# Substitutions in a minibinder against the toxin RelE

Target, addiction module toxin RelE: MKKYKIYHSARFDGELAKFDLDFQRRVDKIEGQLVDNPYTGDPLNVKWFREKRIGKYRVYYLIYEDFSAVFMVGISEKKDQQRVINTIRLMFDFFKKEIGDLFDDKDIT

Starting minibinder, 90 residues: MSFTPEEYLEVLKDMGLDLEKDLIIIRPEGSPNFLVVKDGKPYLFNASNNKEILKKIKEIVDGDYVISFFTYRKDGKTFYVFRIRKLEKQ

Here is the predicted structure of the unmutated complex.
Amino acid sequence: MKKYKIYHSARFDGELAKFDLDFQRRVDKIEGQLVDNPYTGDPLNVKWFREKRIGKYRVYYLIYEDFSAVFMVGISEKKDQQRVINTIRLMFDFFKKEIGDLFDDKDIT
Amino acid sequence: MSFTPEEYLEVLKDMGLDLEKDLIIIRPEGSPNFLVVKDGKPYLFNASNNKEILKKIKEIVDGDYVISFFTYRKDGKTFYVFRIRKLEKQ
């Protein structure tokens, strides 16, 4: 069975740190599920951009299948959902560069 | 250009990371080595890319984990920084 590795963007880490430990544990539980199947979240127009629900909050992530990687990229309340989704969409190229730096950086010449 | 462990630790202190509790790894872009801080102790390893860091993490950590990936820029240099946390078992 394929397993995925969970990565946090710096933005996601910064937002997550503002929450109490109970919320952070609920995120950990979701991430444990994503290790086994990241497609359990609700798709946001494309299959590789998804959300999971924690009460009134949503956590957003990207699936990079070629690297078996899940990249946690944002958190919002439901009332801010569309704004945060739109922001994440505008950042797709930025996140692609981050994953490239992580997985595809150049060897020392 | 390679850094000494002391130089790496100075950068990590600038970032405010908890070196006593977290598993932390730092590599400057293009560097032939990287530093692992585990249980507050620094260890230096050779590497030619970040993929070797991901392999090292897999060797050190049992089970599932989360990697926080930071790109930190200081004095015209880019540093790749990894903070690793184990996922709780359920």
């Amino acid at each position: 069975m394929k397993k995925y590795k969970i990565y946090h963007s710096a933005r996601f880490d910064g937002e997550l740190a503002k929450f109490d430990l109970d919320f952070q544990r609920r995120v950990d539980k979701i991430e444990g599920q994503l290790v086994d199947n990241p497609y359990t979240g609700d798709p946001l127009n494309v299959k590789w951009f998804r959300e999971k629900r924690i009460g009134k909050y949503r956590v957003y992530y990207l699936i990079y299948e070629d690297f078996s990687a899940v990249f946690m990229v944002g958190i919002s309340e439901k009332k801010d959902q569309q704004r945060v989704i739109n922001t994440i969409r505008l950042m797709f190229d930025f996140f692609k560069k981050e994953i490239g730096d992580l997985f595809d950086d150049k060897d020392i010449t | 250009m390679s850094f000494t462990p002391e130089e790496y630790l100075e950068v990590l202190k600038d970032m405010g990371l908890d070196l006593e509790k977290d598993l932390i790894i730092i590599r400057p872009e293009g560097s032939p080595n990287f530093l692992v801080v585990k249980d507050g102790k620094p260890y230096l390893f050779n590497a030619s890319n970040n993929k070797e860091i991901l392999k090292k993490i897999k060797e050190i950590v049992d089970g599932d984990y989360v990697i926080s990936f930071f790109t930190y820029r200081k004095d015209g240099k880019t540093f790749y920084v990894f903070r690793i946390r184990k996922l709780e078992k359920q």

Binder strand 4 paired with RelE's backbone at I6 and H8. Binder helix 2 and the preceding loop met the target's C-terminal stretch, including hydrophobic L102 and F103 and acidic D105 and D107, while binder R83 and R85 formed salt bridges with target D13, D28 and E31.

All structures and binding outcomes here were computed rather than measured. Each design was made from, and compared with, the working design, meaning the best so far.

## S48A

Binder loop residue S48, which shared a backbone hydrogen bond with target I108, became alanine. The design came out about level in the prediction and was not kept. The backbone bond persisted, suggesting that the serine hydroxyl contributed little.

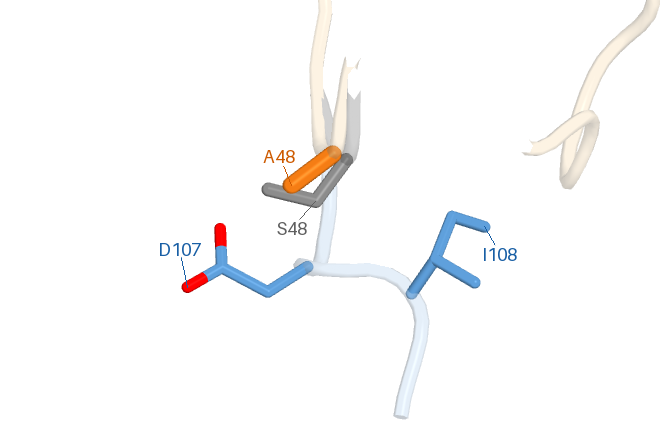
S48A beside target D107 and I108, with the old side chain gray, the new one orange and target residues blue. Dashes in these pictures mark polar contacts in a single prediction; the text counts only contacts that most of the models share.

## S48K

The same serine, bonded to target I108, became lysine. This came out ahead in the prediction and became the working design. K48 kept the bond and also contacted target D107, where a long, positive side chain probably suited the acidic surroundings.

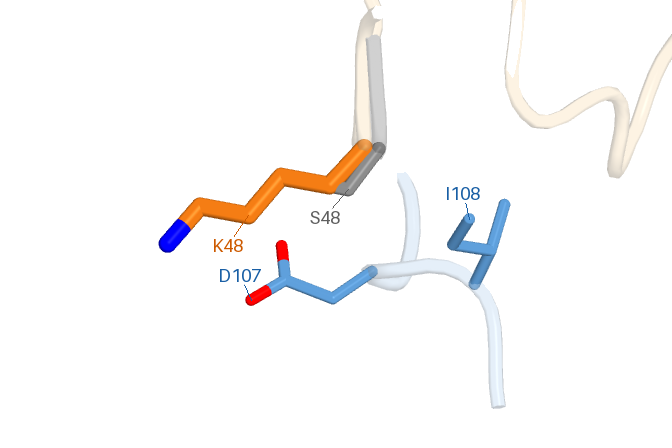
S48K beside target D107 and I108.

## R27F and L87P

In binder strand 1, phenylalanine replaced R27, a salt-bridge partner of target D105; proline replaced loop residue L87, which touched target D28 and E31. The pair came out far behind in the prediction. The binder could not be placed reliably, leaving the cause unresolved.

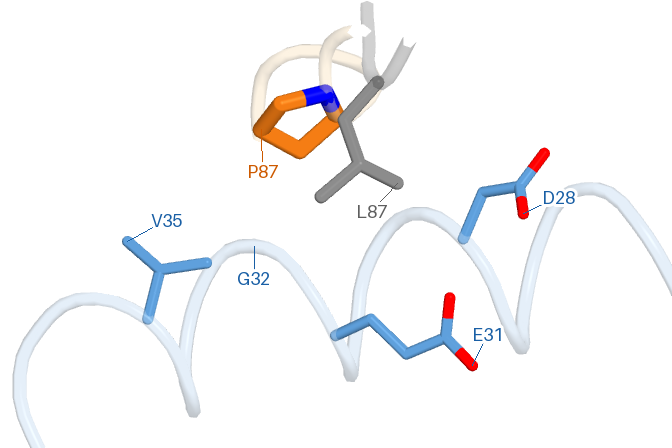
L87P with target D28, E31, G32 and V35.

## D64P and F70I

Binder loop residue D64, against target V35, became proline, and strand 4 residue F70, against target A10, became isoleucine. The prediction put this design behind. P64 only grazed V35 and I70 made no lasting contact, so lost packing at either site may have mattered.

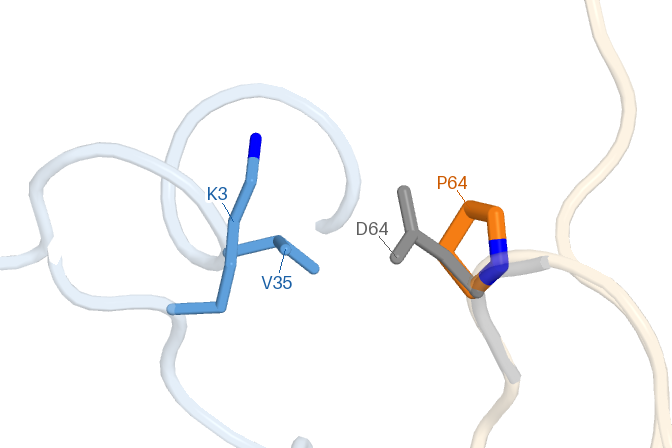
D64P with target K3 and V35.

## G30L and F69S

Leucine replaced binder G30, a loop residue skimming target I108. Serine replaced F69 in strand 4, which bonded to the backbone of target H8 and lay against D101 and L102. The design came out far behind in the prediction. L30 stayed marginal, S69 scarcely reached H8, and binder helix 2 lost packing against target L102 and F103. Serine was plausibly too small and polar for this patch.

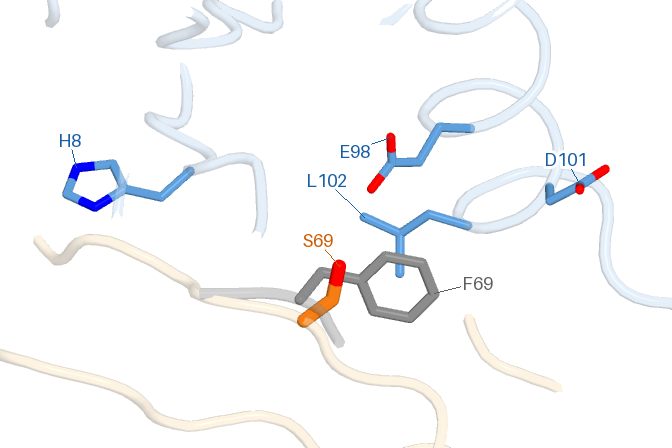
F69S with target H8, E98, D101 and L102.

## N50D and V66I

Binder N50 in helix 2, hydrogen-bonded to target D101 and D105, became aspartate; V66 in strand 4, against target I6 and H8, became isoleucine. These came out far behind in the prediction. No dependable arrangement emerged, so repulsion between aspartate and the acidic target stretch remained conjecture.

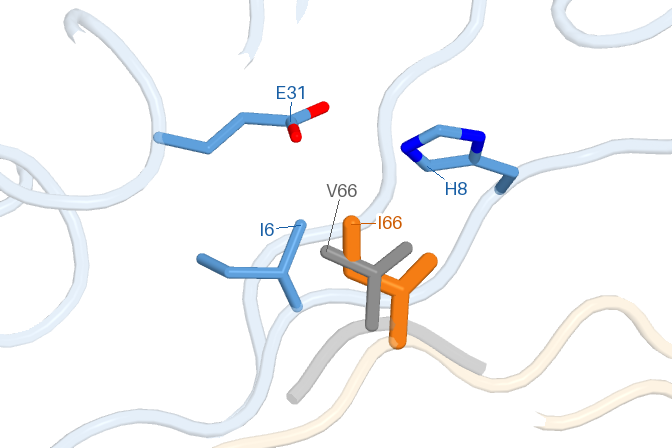
V66I with target I6, H8 and E31.

## K48P, S68H, F69L and T71I

Before these four substitutions, binder K48 contacted target D107 and I108, S68 hydrogen-bonded to target D13, F69 met target H8, D101 and L102, and T71 had no regular partner. The combination came out far behind in the prediction. Binder H68 engaged target H8 and D13, and I71 reached target E98, but P48 lost D107, L69 lost D101, and helix 2 shed contacts. Crowding at position 68 was one possible cause.

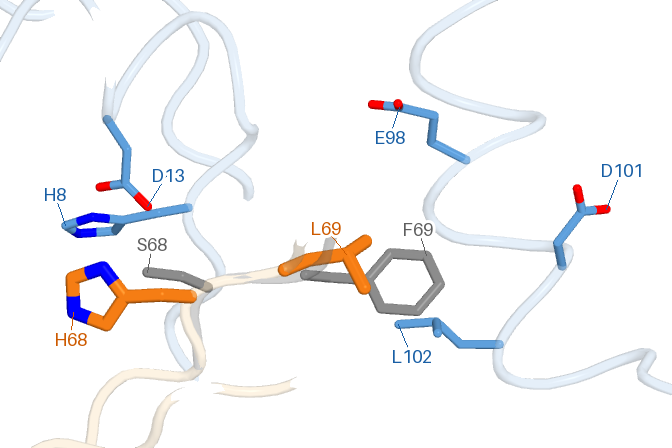
F69L and S68H with target H8, D13, E98, D101 and L102.

## L54P and F69W

Proline replaced binder L54 in helix 2, which rested on target L102 and F103, and tryptophan replaced F69, beside target H8, D101 and L102. In the prediction, this fell far behind. W69 reached target Y7, F71 and E98, but P54 lost L102. Proline may have distorted the helix, or tryptophan may have been too bulky.

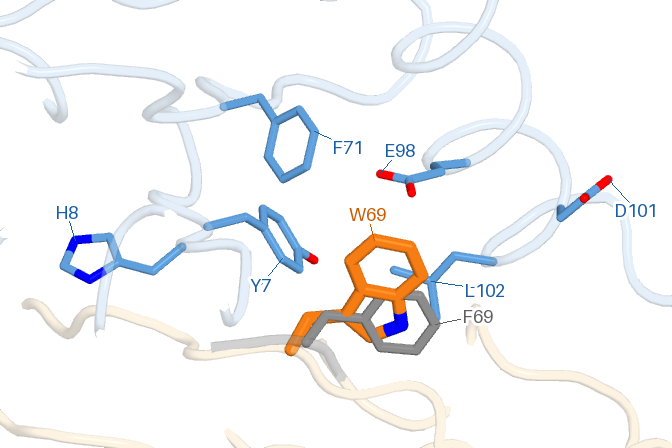
F69W with target Y7, H8, F71, E98, D101 and L102.

## R27G, K48R, N49T and S68K

These substitutions altered binder residues facing target aspartates: R27 at D105, K48 and N49 at D107, and S68 at D13. The design came out far behind in the prediction. Its placement was too uncertain for contacts to explain why.

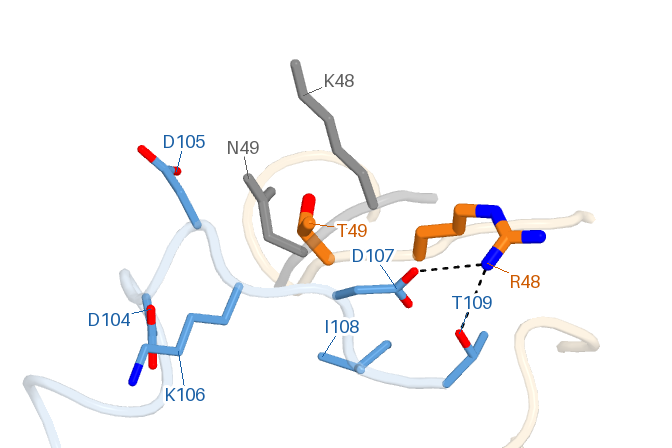
K48R and N49T with target D104 through T109.

## N46K and F69L

Binder N46 in strand 3, without a stable target contact, became lysine, while F69, at target H8, D101 and L102, became leucine. The pair came out ahead in the prediction, and both were carried forward. K46 remained unengaged. L69 nestled against target Y7, F71 and L102 and made backbone bonds with H8 and A10. Binder F70 gained target D13, although binder Y80 lost D101. Leucine probably let the strand seat better, but its effect was not isolated.

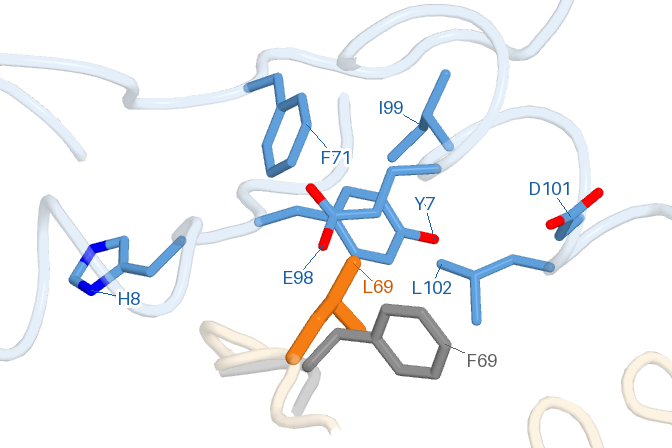
F69L with target Y7, H8, F71, E98, I99, D101 and L102.

## F70V

Binder F70, now covering target A10 and D13, became valine. This came out behind in the prediction. V70 held neither contact, and binder L69 lost its bond to A10. Like isoleucine earlier, valine apparently lacked the ring's reach.

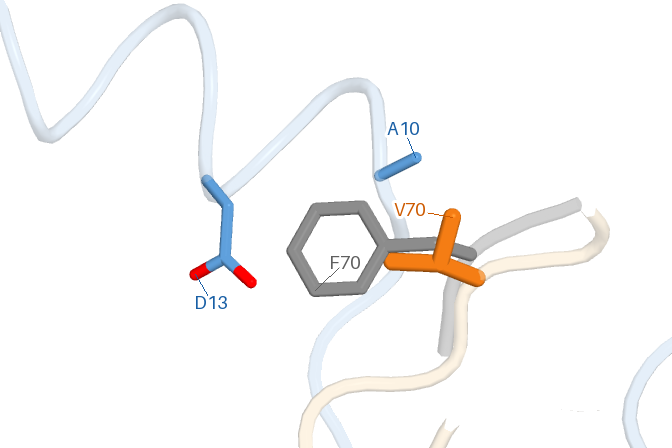
F70V with target A10 and D13.

## I67Y

Tyrosine replaced binder I67 in strand 4, which paired with target I6 and H8 and touched Y7. The prediction placed it far behind. Y67 retained those contacts and added target K5, but binder Y65, L69 and F70 lost contacts with target K5, A10 and D13, respectively. The larger ring likely disturbed the strand's fit.

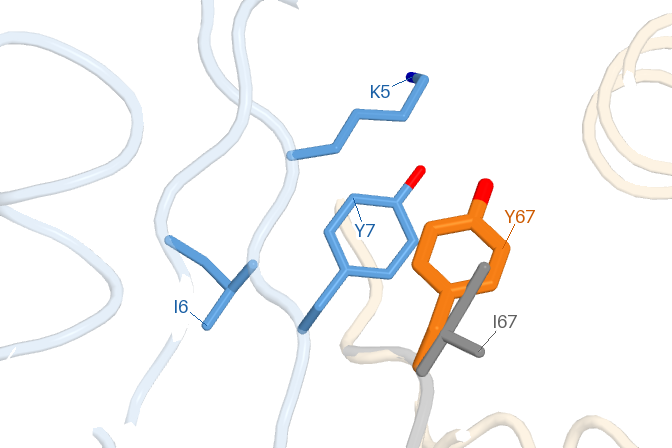
I67Y with target K5, I6 and Y7.

## F34Y and Y80R

Binder F34 in strand 2 became tyrosine and Y80 in strand 5 became arginine; neither had a persistent target contact beforehand. The result came out ahead in the prediction and became the working design. Y34 stayed unengaged, whereas R80 formed a salt bridge with target E98, a plausible source of the gain. Binder N49 also bonded to the backbone of target D105, while binder D64 lost a bridge to target K3.

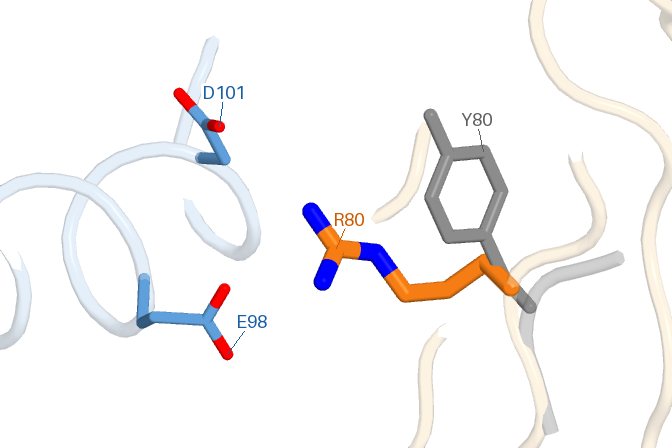
Y80R with target E98 and D101.

## V66F and S68N

Binder V66, against target I6 and H8, became phenylalanine, and S68, bonded to target D13, became asparagine. This design came out far behind in the prediction. Both positions kept their partners, while contacts with the target's C-terminal stretch rearranged. The contacts gave no clear explanation, though added bulk may have shifted the binder.

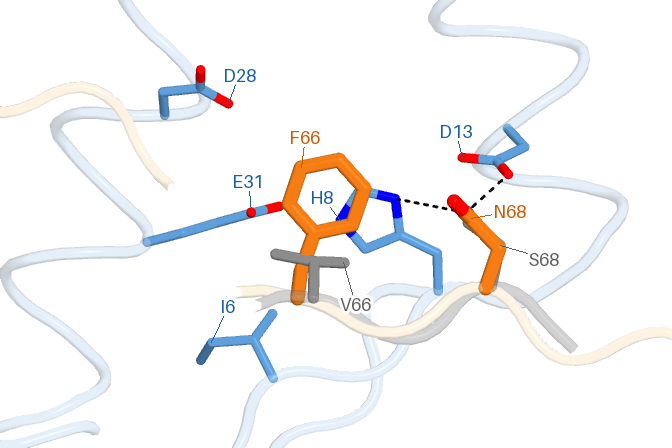
V66F and S68N with target I6, H8, D13, D28 and E31.

## K48S and L69F

Two binder residues reverted: K48, at target D107 and I108, and L69, whose side chain met target Y7, F71 and L102. The reversal came out behind in the prediction. S48 lost D107. F69 kept the packing and added target E98 but lost its backbone bonds, and neighboring F70 lost its contacts. Either reversion could have contributed.

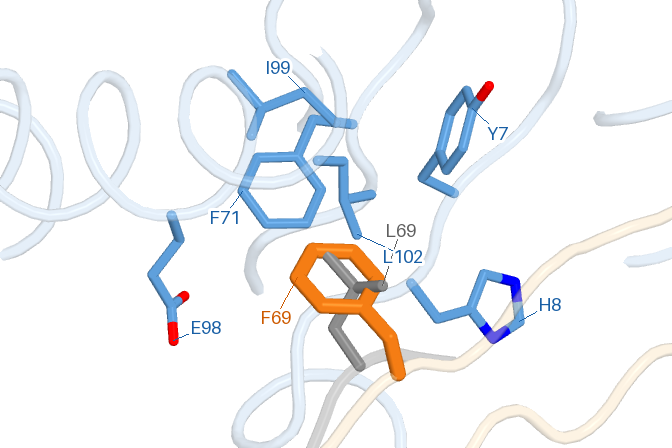
L69F with target Y7, H8, F71, E98, I99 and L102.

## S68F

Binder S68, the hydrogen-bond partner of target D13, became phenylalanine. The prediction left this design far behind. The ring lay against target H8 and D13 without that bond, and contacts around target D105 shifted. Because histidine and asparagine had kept the bond in designs that also trailed, small size probably mattered alongside polarity.

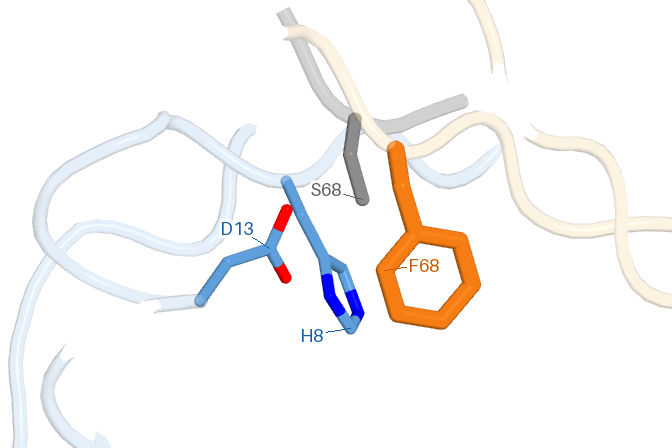
S68F with target H8 and D13.

## D14E, K58E, I60L and E88P

Before these substitutions, binder D14 in helix 1 and K58 and I60 in helix 2 had no consistent target partners, while loop residue E88 sat near the like-charged target D28. The design came out ahead in the prediction, and all four were kept. E58 formed a salt bridge with target K5, P88 rested against D28, and E14 and L60 remained unengaged. Better charge matching was the likely reason, although no substitution was tested alone.

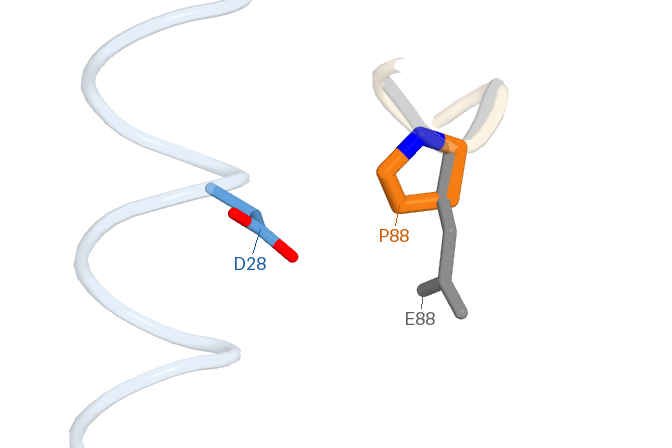
E88P with target D28.

## The final design and what RelE favors

The last working design was the best overall: MSFTPEEYLEVLKEMGLDLEKDLIIIRPEGSPNYLVVKDGKPYLFKAKNNKEILKKIEELVDGDYVISLFTYRKDGKTFRVFRIRKLPKQ

It carried D14E, F34Y, N46K, S48K, K58E, I60L, F69L, Y80R and E88P. It came out far ahead of the start in the prediction, with a confidently modelled interface.

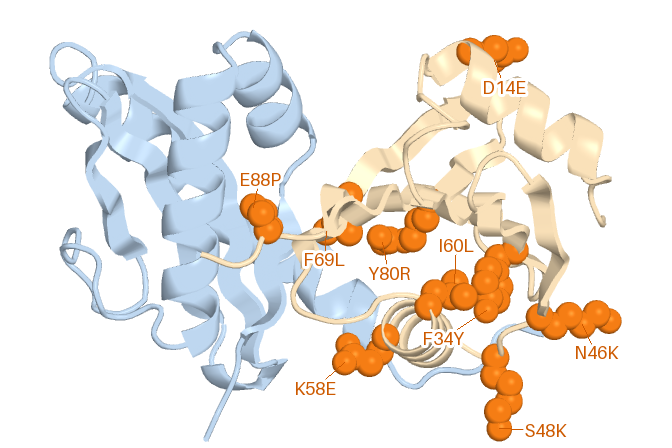
The final complex, with the target pale blue, the binder pale orange and side chains that differ from the start as orange spheres.

The predictions favored a closely fitted binder strand 4, paired with the backbone of target I6, H8 and A10. That meant compact hydrophobic residues at 66 and 67, a small hydrogen-bonding serine at 68, leucine at 69 and phenylalanine at 70. Single substitutions supported the choices at 67, 68 and 70; evidence for 66 and 69 came from combinations. Nearby, binder L54 and F82 covered target L102, while N49 and N50 bonded to the target backbone.

Around this core, the predictions favored complementary charge: binder K48 near target D107, K51 at D105, R83 at D13, R85 at D28 and E58 at K5, with neutral P88 beside D28. Only K48 was tested alone. Binder R80 may have helped, but its bridge to target E98 was absent from the final interface.

For predicted binding, the changes to avoid were larger side chains at binder positions 67 and 68 and a smaller one at 70. Combined substitutions also cautioned, less directly, against bulk at 66, serine or tryptophan at 69, aspartate at 50, proline at 54 or 87, and loss of arginine at 27.